The binder covers a patch of bacterial coenzyme PQQ synthesis protein D (PqqD) where the edge of a β-strand lies beside a helix bearing aromatic and charged side chains. It is a nanobody (VHH), numbered here sequentially along the chain and not by an antibody scheme. All structures and binding effects below are computed predictions, not measurements.

Target sequence: MKLKDGLIYREEDSVIFDTEKGKLIELNESANEIIKRLNNKTKRQIIEELKCLYPDSLEEEIEKFFEEFISDARKEGIIYE

Starting binder: QVQLVESGGGLVQAGGSLRLSCAASGILVSKYVMAWYRQDPGKQRALVARITIGDILIYDDSVKGRFTISRDNAKNTVHLQMNSLKPEDTAVYYCNARDDDTGVEYWGQGTQVTVSS

Co-folded model of the target and the binder:
């Protein structure tokens, strides 16, 4: 899974700029944790790290959030594959 | 029948604020990609802000830092908070709901926003 080419990600602000389409994309905290790991981690690795960050959440809730976020991001052209 | 009804438009001075509301019936706003579009005379509708089912927020660059889209699932409404309004923001604003699976779209009637200098 990779961030679409041409997008500018600013981790510190939890935003992605799409300069080609002139759009600003705002990410919530958990979505930002996914995006910052996207280029160098597998799905499994990302889910395991999310479990460490959100220890009060059930693993199936984390997996569901991950899958829903990835689906939304792919449909919006933020990520590919 | 699906119905989207916008409200909260009107006349406001530059630098002022408005809050647009979109009341939905026949659908749940929590299950649709909700958006606000604007239309200038003779132009195609243009995206202003979108909120996805997973709460990704997408804004046109011209409104960044000034407009905020939000969804109230309990009231089945979507809002556009419009701050620091400029004369260039003058347009008819439309609420839009898109079925993420089928691509079918629903539109409201539009609400006029007029920003005077």
């Amino acid at each position: 899974m990779k961030l679409k080419d041409g997008l500018i990600y600013r981790e510190e602000d939890s935003v992605i700029f799409d300069t080609e389409k002139g759009k600003l994309i705002e990410l919530n905290e958990s979505a930002n944790e996914i995006i910052k790991r996207l280029n160098n981690k597998t799905k499994r690795q990302i889910i395991e790290e999310l479990k460490c960050l959100y220890p009060d959440s059930l693993e199936e809730e984390i997996e569901k959030f991950f899958e829903e976020f990835i689906s939304d991001a792919r449909k919006e052209g933020i990520i590919y594959e | 029948q699906v119905q989207l009804v916008e409200s909260g438009g009107g006349l406001v001075q530059a630098g002022g604020s408005l809050r647009l509301s979109c009341a939905a019936s026949g659908i749940l706003v929590s299950k649709y990609v909700m958006a606000w579009y604007r239309q200038d005379p003779g132009k195609q509708r243009a995206l202003v802000a979108r909120i996805t089912i997973g709460d990704i927020l997408i804004y046109d660059d011209s409104v960044k830092g000034r407009f905020t889209i939000s969804r109230d699932n309990a009231k089945n409404t979507v809002h556009l908070q419009m701050n620091s309004l400029k004369p260039e923001d003058t347009a008819v604003y439309y609420c839009n709901a898109r079925d993420d699976d089928t691509g079918v779209e629903y539109w409201g009637q539009g609400t006029q926003v007029t920003v005077s200098s």

At the start, CDR2 makes most of the contacts. Binder L57 and Y59 pair backbone to backbone with target E26 and L24, while binder T52, G54 and I56 meet the helix. Around them, binder R50 and R98 form salt bridges with target E76, binder D60 with target K23, and binder D100 with target K75. Each design adds substitutions to the current lead, meaning the best binder so far.

## Design 1: I58Y

The I58Y variant is predicted to bind far less tightly than the starting binder. Binder I58 rests against target K23, I25 and E76, between strand and helix. With tyrosine there is no reliable model of the complex, perhaps because the ring does not fit a space suited to isoleucine.

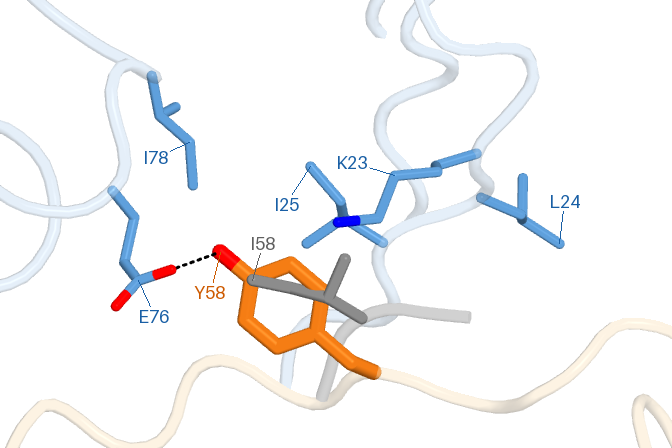
I58Y near target K23, I25 and E76, with the old side chain gray, the new one orange and target residues blue. Here and below, any dashes link polar atoms that lie close in one sampled model; the text goes by what most predictions agree on, which may be fewer bonds.

## Design 2: R50P+L57S

The R50P+L57S variant probably binds far worse, and the prediction cannot place it securely. Proline removes the charge that paired binder R50 with target E76, and serine may be poorer at holding the strand opposite target E26. Either or both could be responsible.

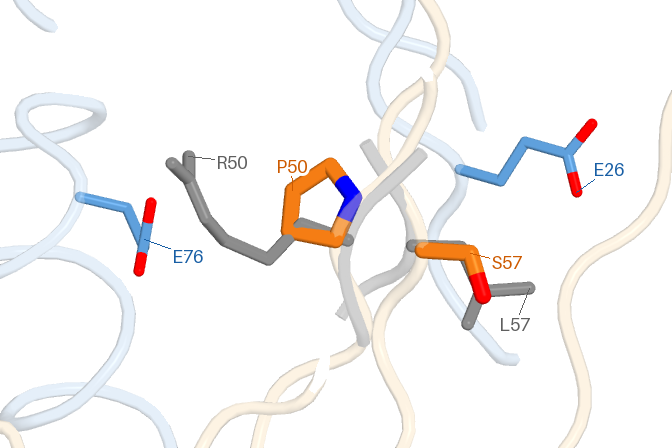
R50P+L57S laid onto the earlier design's pose, with target E26 and E76.

## Design 3: L57V

With L57V in place, the binder is expected to bind about the same, and the current lead stays. Both residues hydrogen-bond to target E26 through the backbone, which plausibly explains why a shorter side chain matters little.

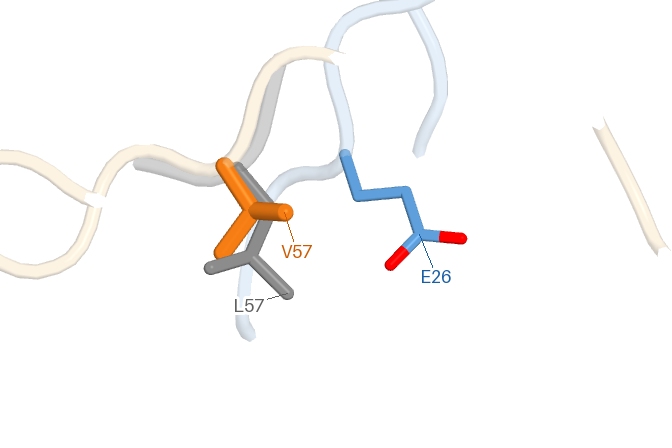
L57V beside target E26.

## Design 4: I56V

I56V gives a predicted loss of affinity. Binder I56 nestles among target F69, D72, A73 and I78, a largely hydrophobic cluster. Valine is one carbon smaller and may leave this site underfilled, though its own contacts are too uncertain to read.

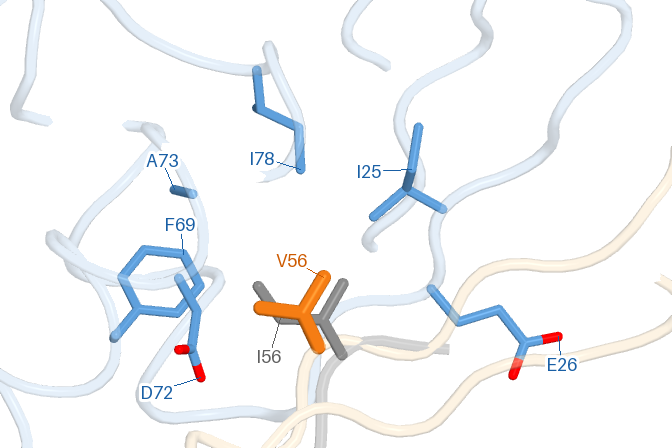
I56V among target F69, D72, A73 and I78.

## Design 5: V33L+Y59Q

The V33L+Y59Q variant is modelled as binding far less tightly than the current lead, with no settled placement. Binder V33, in CDR1, has no steady target contact, whereas binder Y59 lies against target L24 and E26. Losing that ring is a plausible cause, but an indirect effect of V33L cannot be excluded.

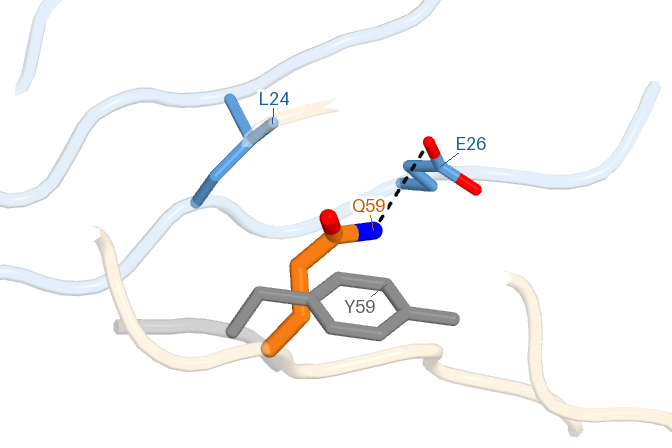
Y59Q beside target L24 and E26.

## Design 6: I58S

The I58S variant probably binds far worse, and its predicted complex is unreliable. Small, polar serine is unlikely to replace the isoleucine's packing against target K23, I25 and E76. Taken with tyrosine, this suggests a site that needs a closely matched nonpolar shape.

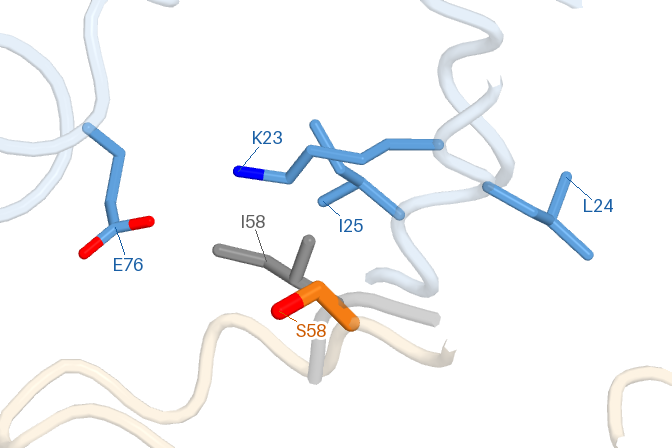
I58S with target K23, L24, I25 and E76.

## Design 7: Y59H

With Y59H in place, the binder is expected to bind worse, and its position on the target becomes uncertain. Histidine could in principle keep the backbone bond to target L24, so the loss may come from a smaller, more polar ring covering target L24 and E26 less well.

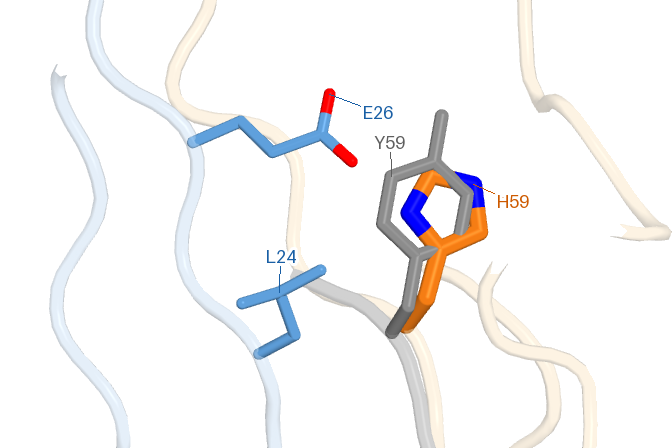
Y59H next to target L24 and E26.

## Design 8: L57R

L57R gives a predicted gain in affinity and becomes the current lead. Arginine keeps the backbone hydrogen bond to target E26 and adds no other contact, so the contacts do not explain the gain. A positive charge near the acidic E26 may help at a distance, but no salt bridge is seen.

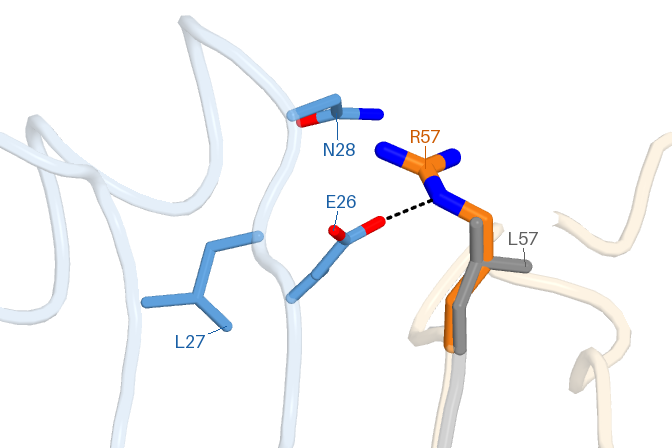
L57R with target E26, L27 and N28.

## Design 9: I56K

The I56K variant is predicted to bind far less tightly than the current lead, which now carries R57. No dependable complex emerges. Lysine would bring a charge to where isoleucine meets target F69, A73 and I78, and burying it probably costs more than nearby target D72 could repay.

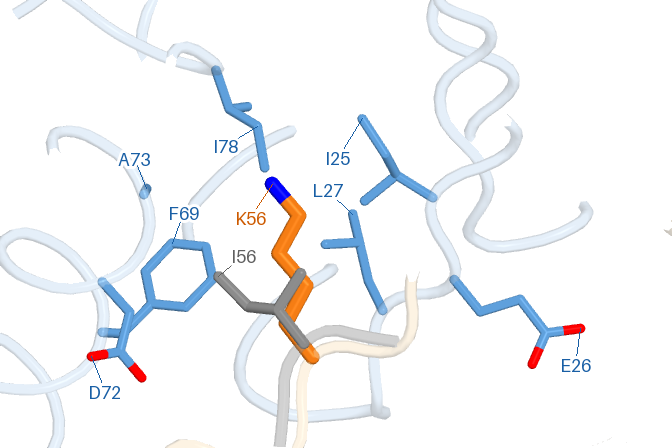
I56K laid onto the earlier design's pose, among target F69, D72, A73 and I78.

## Design 10: I58L

The I58L variant probably binds far worse, with no trustworthy predicted arrangement. Leucine matches isoleucine in size and is similarly hydrophobic, but branches one carbon further out. The fit against target K23, I25 and E76 thus seems to depend on shape, or on isoleucine's stronger preference for a strand.

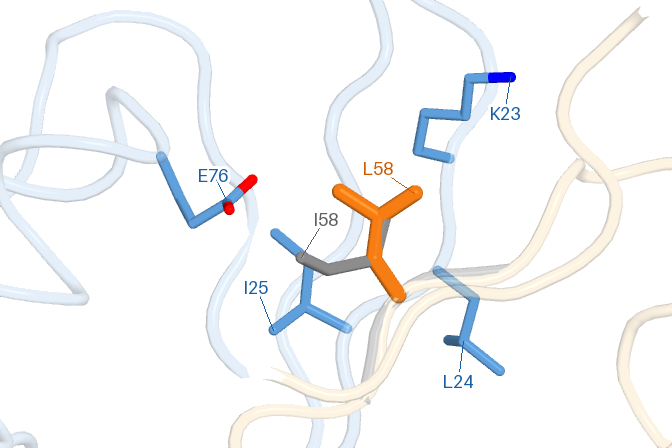
I58L beside target K23, L24, I25 and E76.

## Design 11: I56T

With I56T in place, the binder is expected to bind far worse and cannot be positioned reliably. Threonine resembles valine in shape but would offer a hydroxyl to target F69, A73 and I78. Adding polarity to a shortened side chain may explain why this loss is large.

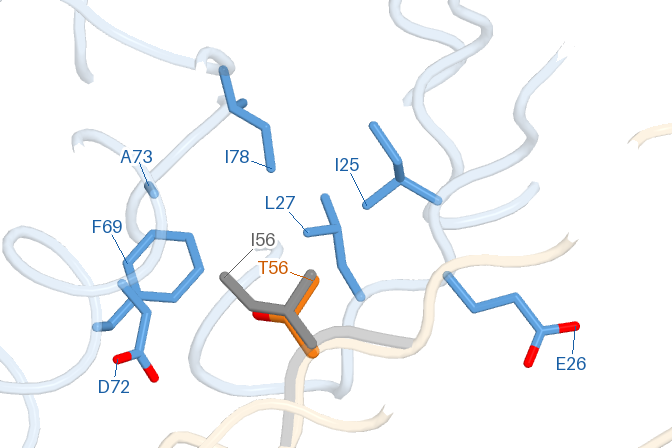
I56T with target F69, D72, A73 and I78.

## Design 12: I58Y

I58Y, now alongside R57, again gives a large predicted loss of affinity. The model does not resolve what replaces the packing on target K23, I25 and E76. The neighbouring arginine apparently cannot compensate for an ill-fitting ring.

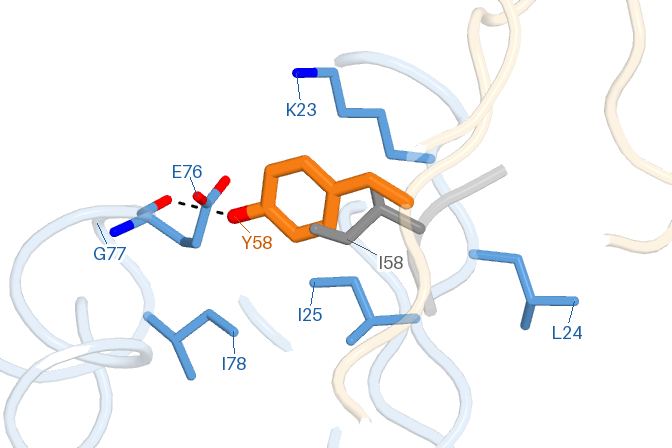
I58Y amid target K23, I25, E76, G77 and I78.

## Design 13: T52R+Y59W

The T52R+Y59W variant is computed to bind far less tightly than the current lead. Binder T52 hydrogen-bonds to target D72 and sits against D72 and E76, where arginine may be too long despite its complementary charge. Tryptophan also adds bulk by target L24 and E26. The new contacts are uncertain, and the two effects cannot be separated.

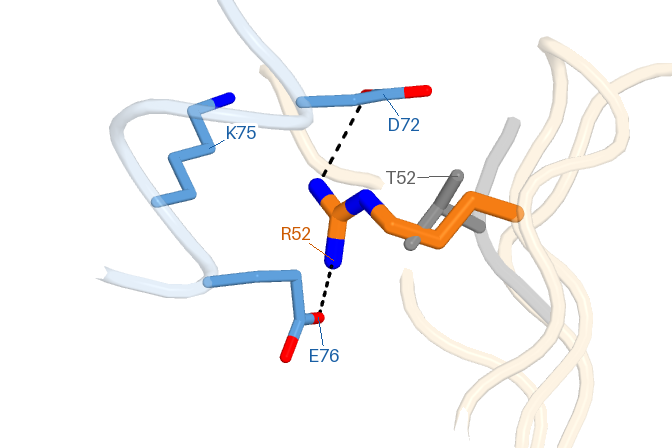
T52R near target D72, K75 and E76.

## Design 14: I53P+G54M

The I53P+G54M variant probably binds far better, by prediction, and becomes the current lead. Binder M54 keeps glycine's backbone hydrogen bond to target D72 and adds packing against F65, E68, F69 and D72 on the target helix. Binder position 53 only grazes D72, before and after.

A flexible nonpolar side chain covering two phenylalanines is the likeliest explanation, although proline may help by stiffening the loop, and neither substitution is tested alone against the lead. Elsewhere, binder T52 stops packing on target D72. Binder D100 loses its salt bridge with target K75 and now lies near target E76 instead of D72.

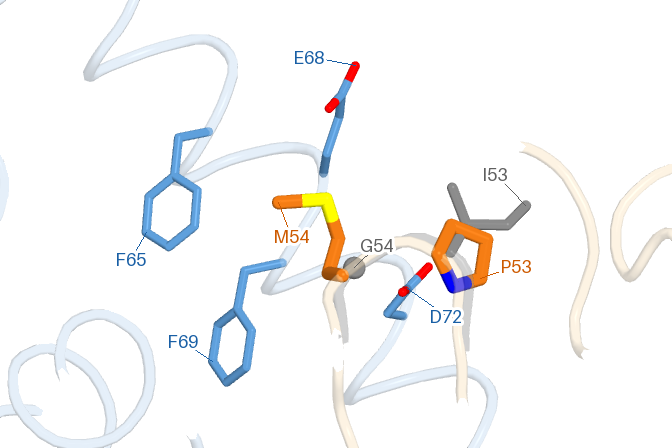
I53P+G54M with target F65, E68, F69 and D72.

## Design 15: T52P

With T52P in place, the binder is expected to bind far worse. Proline touches target D72 and E76 but lacks threonine's hydrogen bond to D72. Binder I56 also loses contact with target F69, D72 and A73, suggesting that T52 helps seat the loop as well as bonding to the helix.

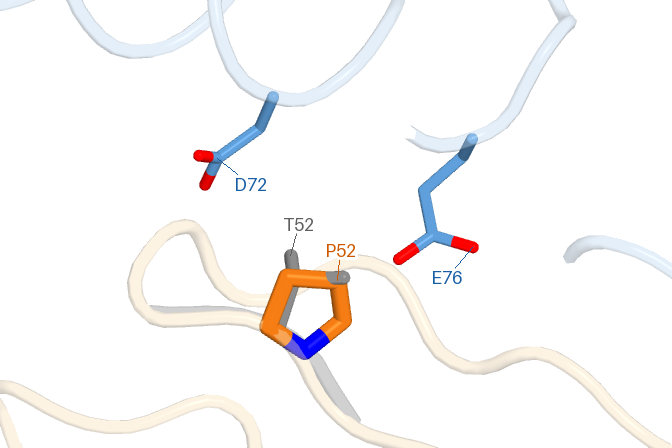
T52P beside target D72 and E76.

## Design 16: M54G+R57L

M54G+R57L gives a large predicted loss of affinity. Both backbone hydrogen bonds survive, but binder position 54 no longer packs against target F65, E68, F69 and D72. New packing of binder L57 on target E26 and binder T52 on target D72 does not make up for the reversions. Since P53 remains, proline alone appears unable to sustain the earlier gains.

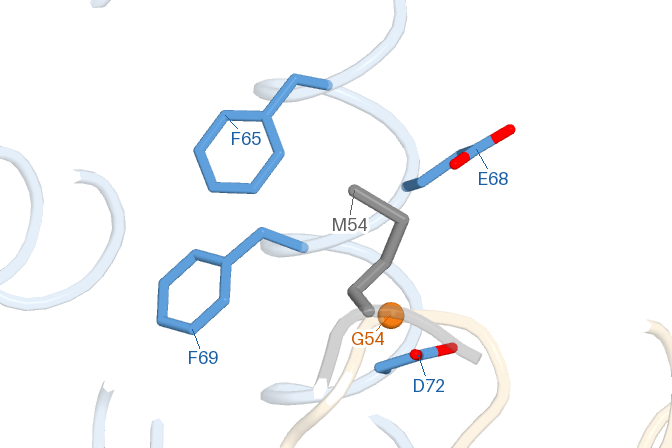
M54G with target F65, E68, F69 and D72.

## Design 17: I58L+Y59W

The I58L+Y59W variant is predicted to bind far less tightly than the current lead. Binder L58 still meets target K23 and I25 but loses E76, which binder I56 now touches. Binder W59 keeps the backbone bond and adds packing on target L24, while binder D100 loses contact with target K75. These modest shifts hardly explain so large a loss. I58L was already damaging alone, so tryptophan's share is unknown.

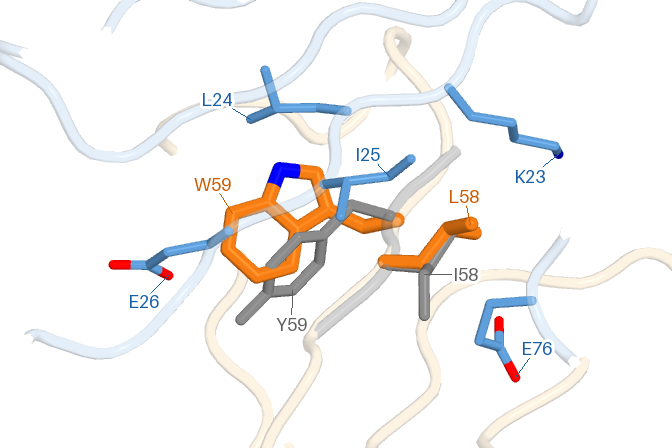
I58L+Y59W with target K23, L24, I25, E26 and E76.

## Design 18: D100Q

The D100Q variant probably binds better, according to the model, and becomes the current lead. In CDR3, binder D100 holds a negative charge close to target E76. Neutral glutamine keeps the packing on target K75 and hydrogen-bonds to both D72 and E76, plausibly turning repulsion into attraction. The gain comes even though binder I56 loses contact with target D72, and binder I58 with target E76.

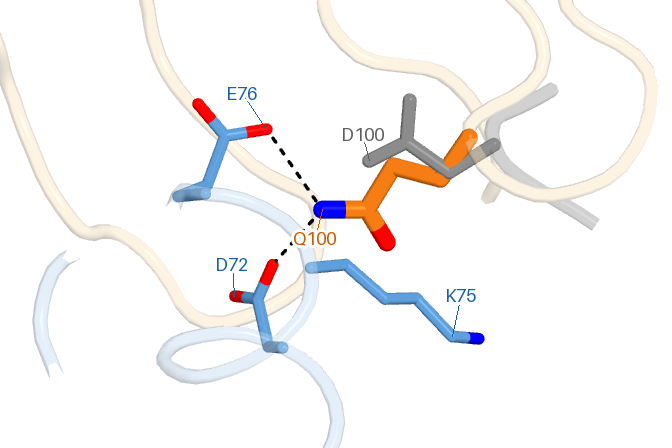
D100Q near target D72, K75 and E76.

## Design 19: R57I

With R57I in place, the binder is expected to bind worse, so R57 stays. The backbone bond to target E26 is unchanged and offers no explanation. Leucine, valine and isoleucine all lack arginine's charge, consistent with a longer-range electrostatic benefit here.

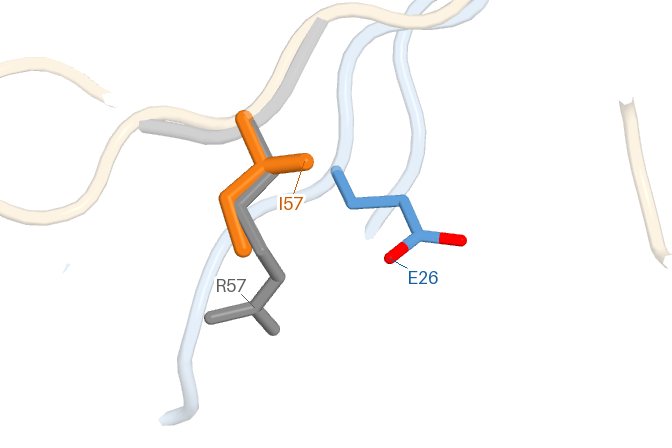
R57I beside target E26.

## What the target wants from a binder

The best binder overall is design 18, which carries I53P+G54M+L57R+D100Q. It is predicted to bind far better than the starting binder, and its interface is modelled with confidence.

Final binder: QVQLVESGGGLVQAGGSLRLSCAASGILVSKYVMAWYRQDPGKQRALVARITPMDIRIYDDSVKGRFTISRDNAKNTVHLQMNSLKPEDTAVYYCNARDQDTGVEYWGQGTQVTVSS

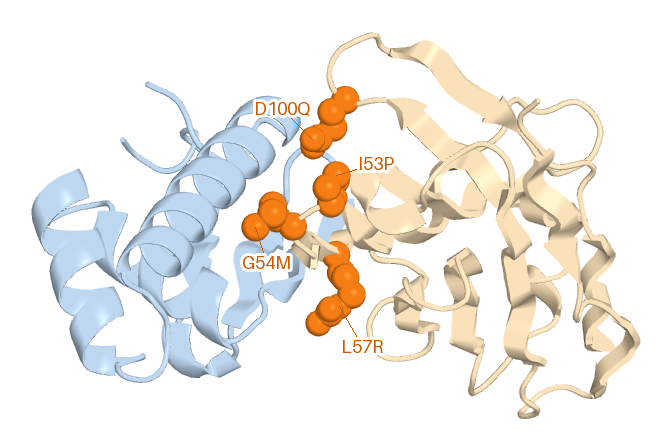
The whole final complex, with the target pale blue, the binder pale orange and side chains that differ from the start as orange spheres.

Along the target strand, the predictions favor backbone pairing from binder positions 57, 59 and 61 to target E26, L24 and G22. Arginine is preferred over aliphatic residues at 57, and tyrosine over histidine at 59. The hydrophobic centre calls for isoleucine at both 56, against target F69, A73 and I78, and 58, against target K23 and I25.

On the helix, they favor methionine at binder 54, accompanied by proline at 53, to cover target F65 and F69. The acidic target residues D72 and E76 suit hydrogen-bond donors, here binder T52 and Q100, with binder R50 and R98 balancing E76. Binder D60 and D101 pair with target K23 and K75.

The predictions argue against shorter, polar or charged residues at binder 56, against even a conservative change of shape at 58, against proline at 52, and against a negative charge at 100, beside the target's own acidic side chains.